The target was an SMI1/KNR4 family protein from Pseudomonadota.

Target sequence: MARDQTIYLLEKMKNRNSRDPNHGTQILGASEPLLEISTFADSFVRPLSPMLRSRFQFCGSWKNARLSQNWLSLTEIRDAKNNETLSKWVALRTENSYDNDPPGCVAAENCAVFSYNPYEPEETYLVWEDGKEEPLVWEYFGWDYLRFENLNHYLEYIVGDRTVDDSGRIQAEP

Starting nanobody, numbered sequentially along the chain: QVQLQESGGGLVQPGGSLRLSCAASGTYKFRLSVGWYRQAPGKERELVASIGRKGKTFYAESVEGRFTISRDNVKNTLYLQMNSLKPEDTAMYYCRDYLDDSWGQGTQVTVSS

In silico complex, binder last:
């Protein structure tokens, strides 16, 4: 049977987290029968891309998935404005966005929140670009970020199969 | 993983000051955000302060105005200046490099009369 690469990477990530005695306790919620993801634009949703479909089939919410970030279910993403801490981080990030940085410098219909840390400004955003089915992944931690071409590239980085350069960007191909 | 080593902890009276330092092993350079965390007995580890590569800072509300995080990119060292220490600041203090997802072994700070 052919294996879904996104599911394979998510399983690898979960297992790697479980083996790390210093990793917070993971809690995975059930997947939801939803096929759309809410953006920052009111009443604007996007269909799940193939990689996002696999991510949200694997589980809904995922507490302590990455760097003490909680990965949000589709319902939690839809209701993000009602999450006080997440709204605080989004506002802080928006105030400090420049150039093409999400969320403040990207059109609201092209941006969604993916995850956040409930204790400090760490969040991850999805950013859609014209002509691309898979969104970019922007992981913020403190005042810095890493940017990934798609979810699989981000997952590869998380599990140690991909590296980044000294500037915090994806390493150029050899 | 890079090895991080904290130093500068100790026993101090309330109102006193300490300066913590964190260094990385070998030739590893702190390139992106770094931070200080603390853990008191029976409590979860919490963020104290963080600093980005361009010097922008974040402080927990409980320490703002009393603690100052800084970094020296030439010496490749992270600092936490702790002033006006209170008994509630008693904890094991850890440094963290966000890019490598690595933590130090900790340095104890004890504030008591």
């Amino acid at each position: 049977m052919a294996r879904d690469q996104t599911i394979y990477l998510l399983e690898k990530m979960k297992n790697r987290n479980s083996r790390d005695p210093n990793h917070g306790t993971q809690i995975l919620g059930a997947s939801e029968p939803l096929l759309e993801i809410s953006t920052f634009a009111d009443s604007f949703v996007r269909p799940l891309s193939p990689m996002l479909r696999s991510r949200f089939q694997f589980c809904g919410s995922w507490k302590n998935a990455r760097l003490s970030q909680n990965w949000l279910s589709l319902t939690e993403i839809r209701d993000a404005k009602n999450n006080e801490t997440l709204s605080k981080w989004v506002a802080l990030r928006t105030e400090n966005s420049y150039d093409n940085d999400p969320p403040g410098c990207v059109a609201a219909e092209n941006c969604a929140v993916f995850s956040y840390n409930p204790y400090e400004p760490e969040e991850t955003y999805l950013v859609w670009e014209d002509g691309k089915e898979e969104p970019l992944v922007w992981e913020y931690f403190g005042w810095d970020y890493l940017r990934f071409e798609n979810l699989n590239h981000y997952l590869e980085y998380i599990v140690g199969d991909r590296t980044v350069d000294d500037s915090g960007r994806i390493q150029a191909e050899p | 993983q890079v090895q991080l080593q904290e130093s500068g902890g100790g026993l101090v009276q309330p109102g006193g000051s300490l300066r913590l330092s964190c260094a990385a092993s070998g030739t590893y350079k702190f390139r992106l955000s770094v931070g200080w965390y603390r853990q008191a007995p029976g409590k979860e580890r919490e963020l104290v302060a963080s600093i980005g590569r361009k010097g922008k800072t974040f402080y927990a509300e409980s320490v703002e105005g009393r603690f100052t995080i800084s970094r020296d990119n030439v010496k490749n060292t992270l600092y936490l200046q702790m002033n006006s220490l209170k008994p509630e600041d008693t904890a094991m203090y850890y440094c963290r490099d966000y890019l490598d997802d690595s933590w130090g072994q900790g340095t104890q700070v004890t504030v008591s009369s």

All structures and outcomes described here were computed, and none was measured in an experiment.

The first candidate, Phe58Tyr in the binder's CDR2, was predicted to leave binding about the same. Phe58 lay against target Trp89, Pro121 and Trp143, and tyrosine kept these contacts while also reaching target Leu92. The aromatic ring seemed to be what this hydrophobic patch needed, with the hydroxyl finding no hydrogen-bond partner. The starting design remained the parent sequence.

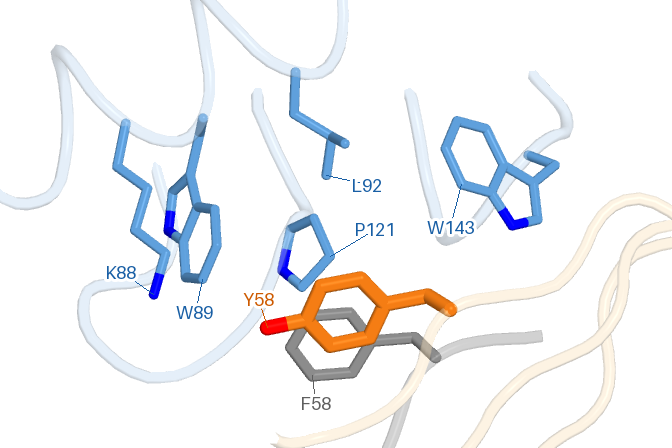
Phe58Tyr beside target Trp89, Leu92, Pro121 and Trp143, with the old side chain in gray, the new one in orange and target residues in blue. Dashes in these pictures mark polar contacts in a single prediction; the description keeps to bonds found in a majority of the models.

Lys56Tyr, also in CDR2, was predicted to diminish binding and was dropped. Both residues rested against target Trp143 and made a backbone hydrogen bond to it, but only lysine hydrogen-bonded to target Asn96. Its flexible chain probably placed a donor where a rigid ring could not. Elsewhere, binder Asp101 lost contact with target Leu67, which may have contributed.

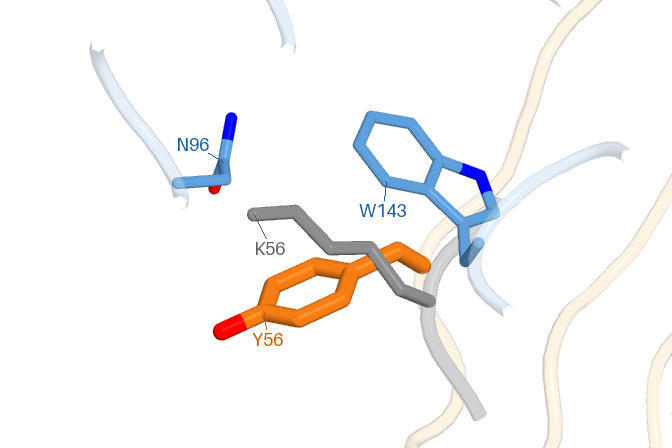
Lys56Tyr with target Asn96 and Trp143.

In CDR3, Asp101Phe made no appreciable difference to predicted binding, so the parent sequence stood. Aspartate touched target Leu67, and phenylalanine touched both Leu67 and its neighbor Arg66, while binder Leu32 lost contact with target Phe141. The gain and loss may have offset each other, or the extra contact may simply have been worth little.

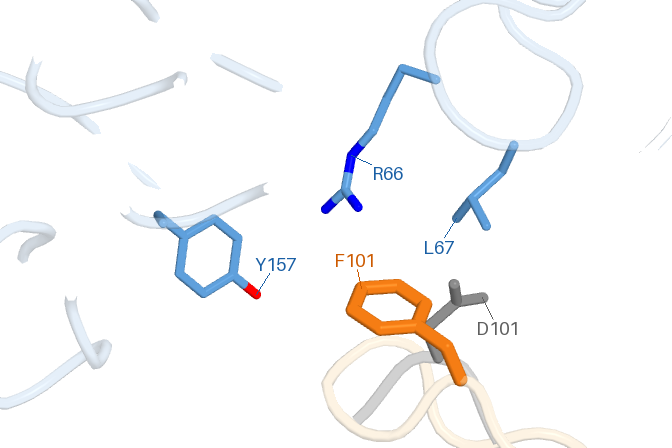
Asp101Phe near target Arg66, Leu67 and Tyr157.

The CDR1 replacement Ser33Thr was predicted to boost binding and entered the parent sequence. Like serine, threonine sat against target Phe141, hydrogen-bonded to its backbone, and made side-chain and backbone hydrogen bonds with target Asp144. It actually gave up serine's bond to the backbone of target Trp143, so added hydrogen bonding was not the explanation. The beta-branched side chain may have filled the space better or steadied the local backbone.

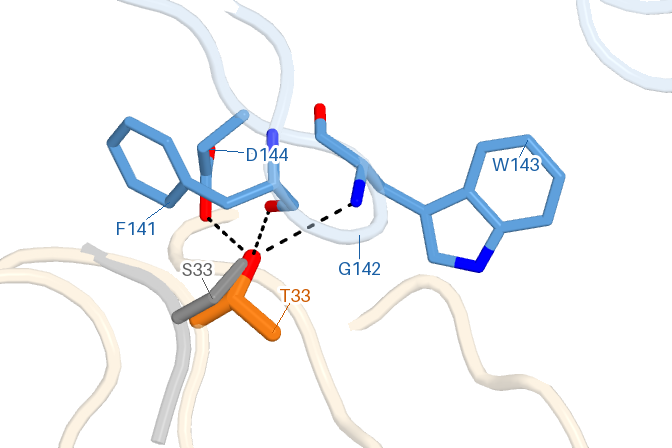
Ser33Thr alongside target Phe141, Gly142, Trp143 and Asp144.

Next door, Leu32Met left predicted binding essentially unchanged and was not kept. Methionine lay against target Phe141 and Asp144 just as leucine had. A more flexible hydrophobic side chain of similar size apparently offered this surface nothing new.

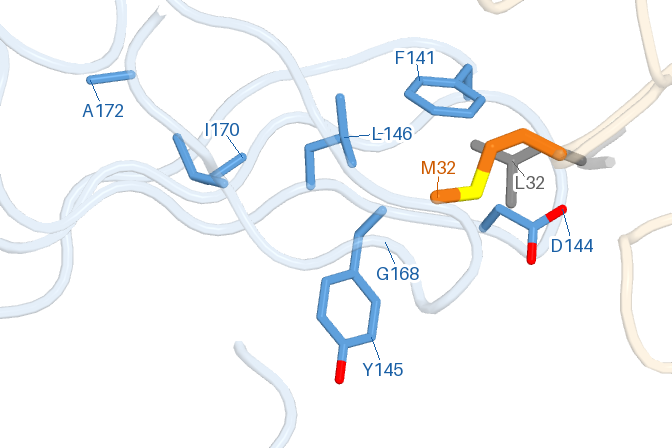
Leu32Met among target residues including Phe141, Asp144, Leu146 and Ile170.

With Tyr98Arg in CDR3 came a predicted boost in binding, and this candidate became the parent sequence. Tyrosine had hydrogen-bonded to target Glu120 and leaned on target Phe141. Arginine gave up that hydrogen bond but kept the Phe141 contact, and it packed against target Glu122 and formed a salt bridge with it. Arginine plausibly suited a site where an aromatic ring adjoined acidic groups, since it could lie along the ring while supplying positive charge.

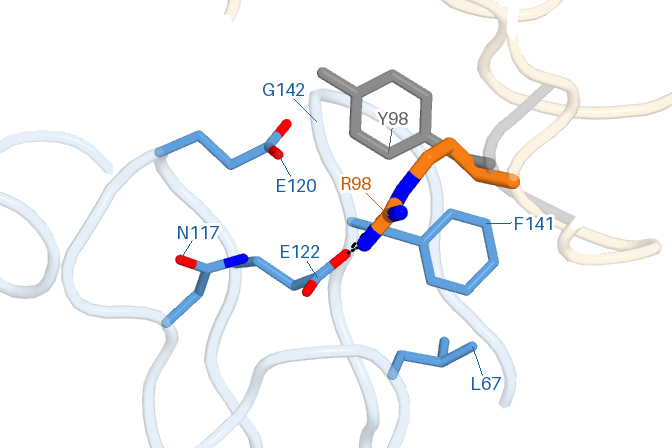
Tyr98Arg with target Leu67, Glu120, Glu122 and Phe141.

Arg31Lys in CDR1 was predicted to diminish binding, and arginine stayed. Although binder Arg31 had formed a salt bridge with target Asp166 in the starting model, in the current parent sequence it only grazed target Asp165. Lysine made no persistent contact, and binder Asp101 came away from target Leu67. Keeping the positive charge was evidently not enough, but these sparse contacts did not establish why.

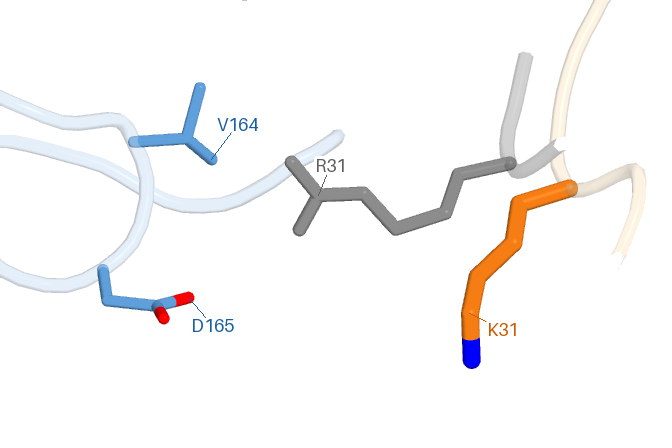
Arg31Lys near target Val164 and Asp165.

The CDR2 candidate Arg53Trp diminished predicted binding and was set aside. The backbone hydrogen bond to target Asp144 survived, but the packing that arginine had made against that residue disappeared. A flexible, positive side chain was probably a better neighbor for the aspartate than a bulky, neutral indole.

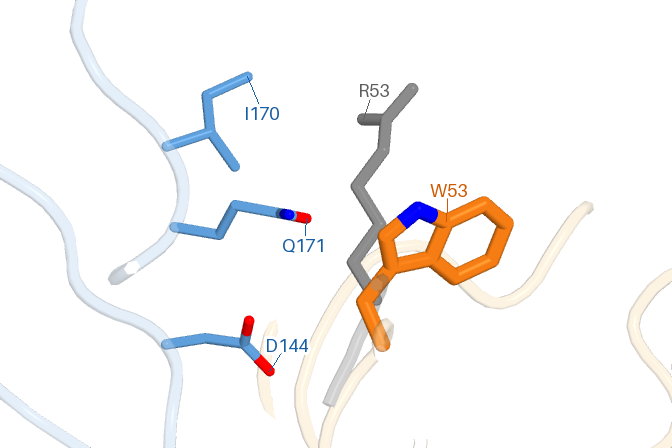
Arg53Trp with target Asp144, Ile170 and Gln171.

Gly52Arg, one position earlier, was predicted to diminish binding sharply and was discarded. Glycine had only brushed target Asp144. With arginine, the nanobody could not be placed reliably on the target, so there were no new contacts to interpret. The position may have had no room for a large side chain, or the loop may have depended on glycine's backbone freedom.

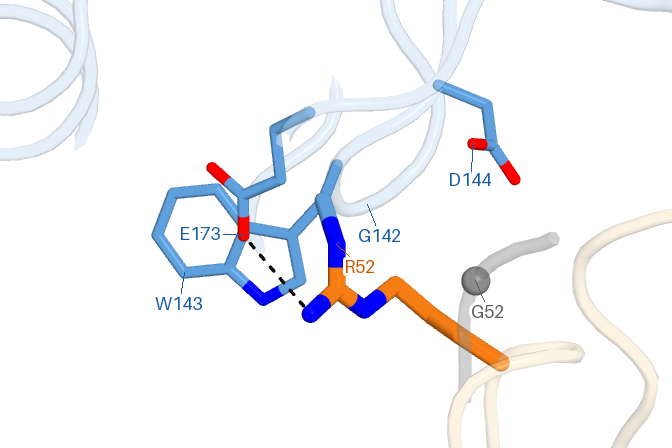
Gly52Arg with target Gly142, Trp143, Asp144 and Glu173.

For the CDR1 pair Leu32Ser/Thr33Val, predicted binding held about level, and the parent sequence was retained. Ser32 exchanged leucine's packing against target Phe141, Asp144 and Leu146 for a hydrogen bond to Asp144. Val33 lost the bonds made by threonine's hydroxyl, but kept the backbone hydrogen bond to Asp144 and packed against it and Phe141. This fitted the idea that a branched shape mattered more than a hydroxyl at binder position 33, although the replacements could have compensated for each other.

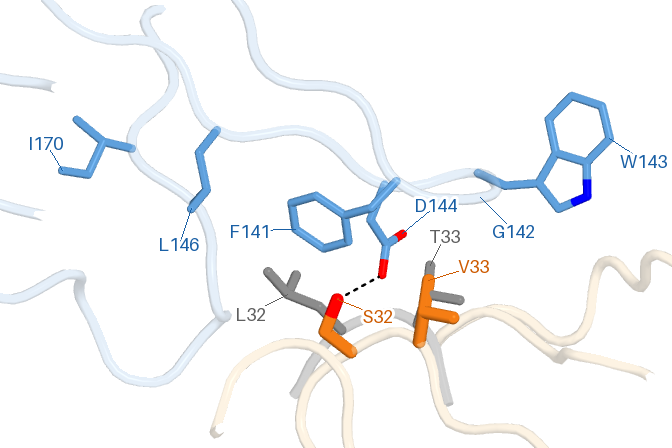
Leu32Ser/Thr33Val beside target Phe141, Trp143, Asp144 and Leu146.

Arg98Glu reversed a charge in CDR3 and was predicted to diminish binding greatly. Glutamate still touched target Phe141, but the salt bridge to target Glu122 was gone, and the new carboxylate sat close to both Glu120 and Glu122 of the target. The order at this position, arginine over tyrosine over glutamate, pointed to charge complementarity with the acidic patch. Arg98 was kept.

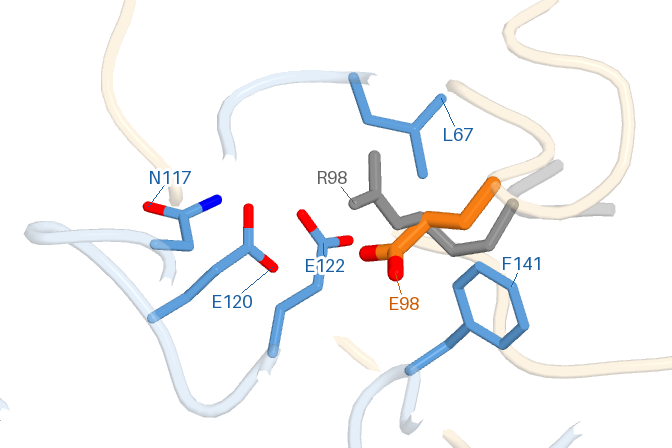
Arg98Glu with target Glu120, Glu122 and Phe141.

Predicted binding was also much diminished by Arg96Gly, at the base of CDR3, and it was not adopted. Arg96, salt-bridged to target Glu122 at the start, by now made only glancing contact with target Ser68 and Glu120, and glycine made none that lasted. Binder Tyr37 lost its packing against Glu120, while binder Thr33 and Lys56 gained backbone-mediated hydrogen bonds with target Trp143. These shifts suggested that the arginine supported neighboring side chains, and its charge may also have helped near the glutamates.

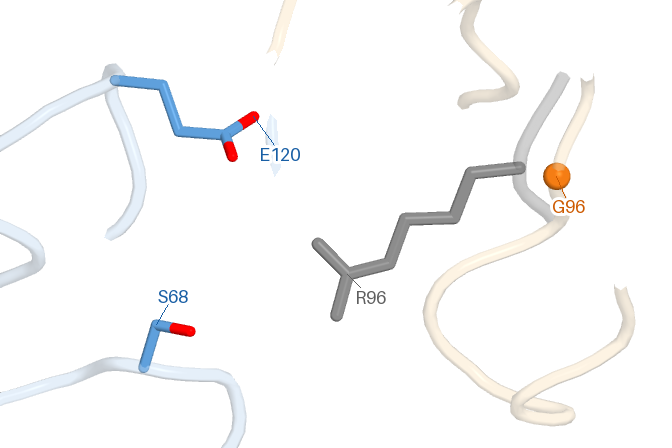
Arg96Gly near target Ser68 and Glu120.

Back in CDR1, Arg31Phe was predicted to diminish binding, leaving the parent sequence as it was. Arginine's faint touch on target Asp165 gave way to no stable contact. An aromatic ring and a lysine had now both fallen short of arginine here, a preference the contacts did not account for.

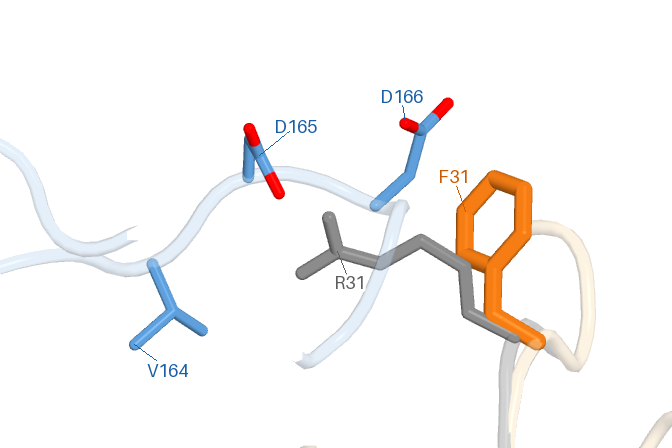
Arg31Phe near target Val164, Asp165 and Asp166.

Lys54Tyr/Leu99Ile, spanning CDR2 and CDR3, diminished predicted binding and was not carried forward. Lys54 had engaged the target's C-terminal tail, hydrogen-bonding to the Ala172 backbone, lying against Glu173 and Pro174, and forming a salt bridge with Glu173. Tyrosine kept none of this. Ile99 preserved leucine's contact with target Val164, and binder Arg98 gained one with target Leu67. The lost tail contacts were the most visible change, but the pairing left each replacement's share uncertain.

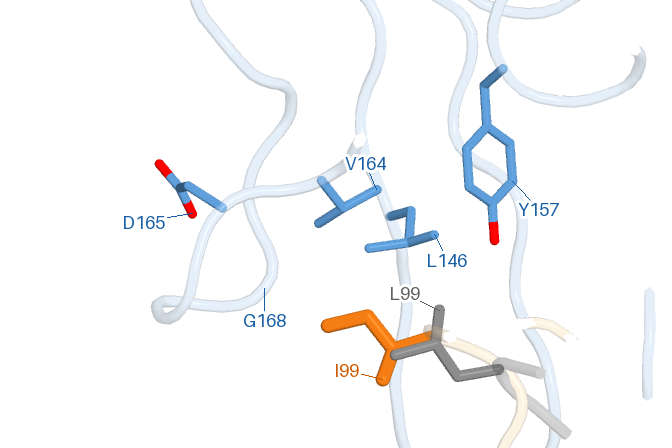
Leu99Ile with target Leu146, Tyr157 and Val164.

Together, Arg31Lys/Arg53Pro were predicted to diminish binding severely, and both arginines stayed. Lys31 packed against target Asp166 and formed a salt bridge with it, where arginine had merely skimmed Asp165. Pro53 still touched target Asp144 but lost the backbone hydrogen bond, as expected of a residue with no amide hydrogen. Since Arg31Lys alone had cost less, proline probably added to the loss, perhaps by constraining the loop as well.

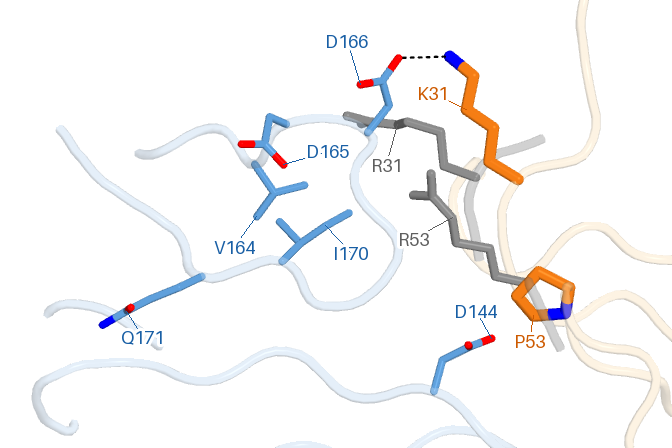
Arg31Lys/Arg53Pro with target Asp144, Asp165, Asp166 and Gln171.

Shortening a CDR3 side chain through Leu99Val was predicted to diminish binding, so leucine remained. It had rested against target Val164, whereas valine scarcely reached Val164 or target Tyr157. This hydrophobic contact seemed to need the longer reach, consistent with isoleucine having maintained it.

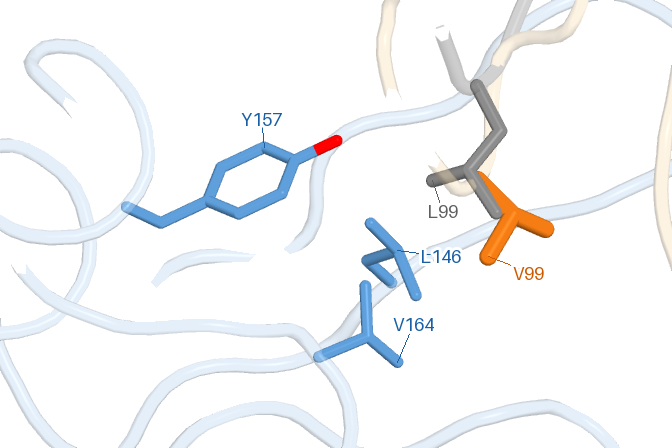
Leu99Val with target Leu146, Tyr157 and Val164.

Tyr28Lys/Asp101Asn, in CDR1 and CDR3, was predicted to boost binding greatly and became the parent sequence. Neither residue at binder position 28 made lasting contact with the target. Asn101 touched target Leu67 as aspartate had, and binder Arg98 gained a contact with Leu67. These small changes did not explain so large an effect. Both replacements made the binder more positive, which may have suited the acidic target surface, but neither was tested alone.

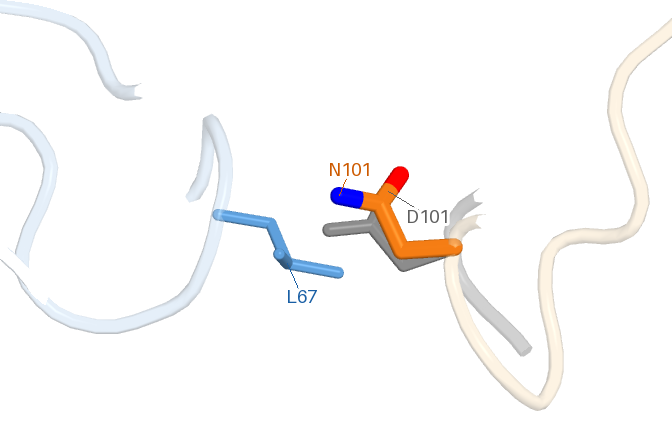
Asp101Asn beside target Leu67.

That candidate was the best overall, carrying Tyr28Lys/Ser33Thr/Tyr98Arg/Asp101Asn. Its interface was confidently modelled, and its predicted binding was far better than that of the starting nanobody.

Final sequence: QVQLQESGGGLVQPGGSLRLSCAASGTKKFRLTVGWYRQAPGKERELVASIGRKGKTFYAESVEGRFTISRDNVKNTLYLQMNSLKPEDTAMYYCRDRLDNSWGQGTQVTVSS

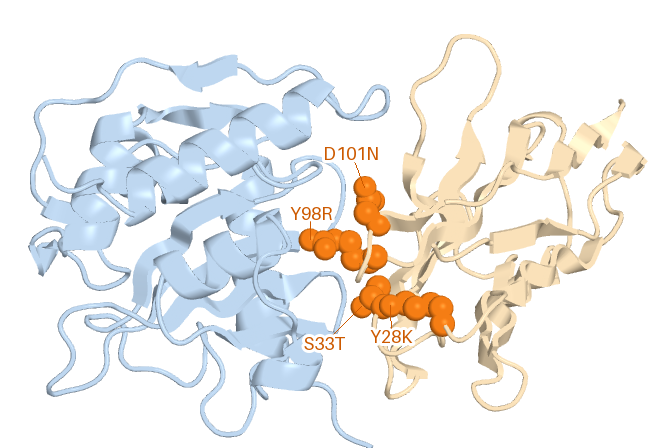
The whole final complex, with the target in pale blue, the binder in pale orange and side chains that differ from the start as orange spheres.

Taken together, the predictions favored a binder that met this target's acidic groups with positive charge while fitting closely around target Phe141 to Asp144. Binder position 98 did best with arginine, which finally lay against Phe141 and formed salt bridges with target Glu122 and Glu139, despite the nearby positive charge of target Arg66. Position 33 favored a small, branched residue such as threonine. In CDR2, the predictions favored glycine at 52, arginine at 53 with its backbone bonded to Asp144, lysine at 56 reaching target Asn96, and possibly lysine at 54. Either phenylalanine or tyrosine served at 58, against target Trp89 and Pro121.

Binder Leu99, Arg31 and Arg96 were also worth keeping, the arginines despite little direct contact. Framework Tyr37 and Leu47 met target Glu120 but were never varied, and binder Lys28 and Asn101 were supported only as a pair. The predictions argued against an acid at 98, a large residue at 52, tryptophan and probably proline at 53, and trimming the side chains at 96 or 99. Introducing aromatic rings at 31, 53, 56 or 101 brought no predicted gain.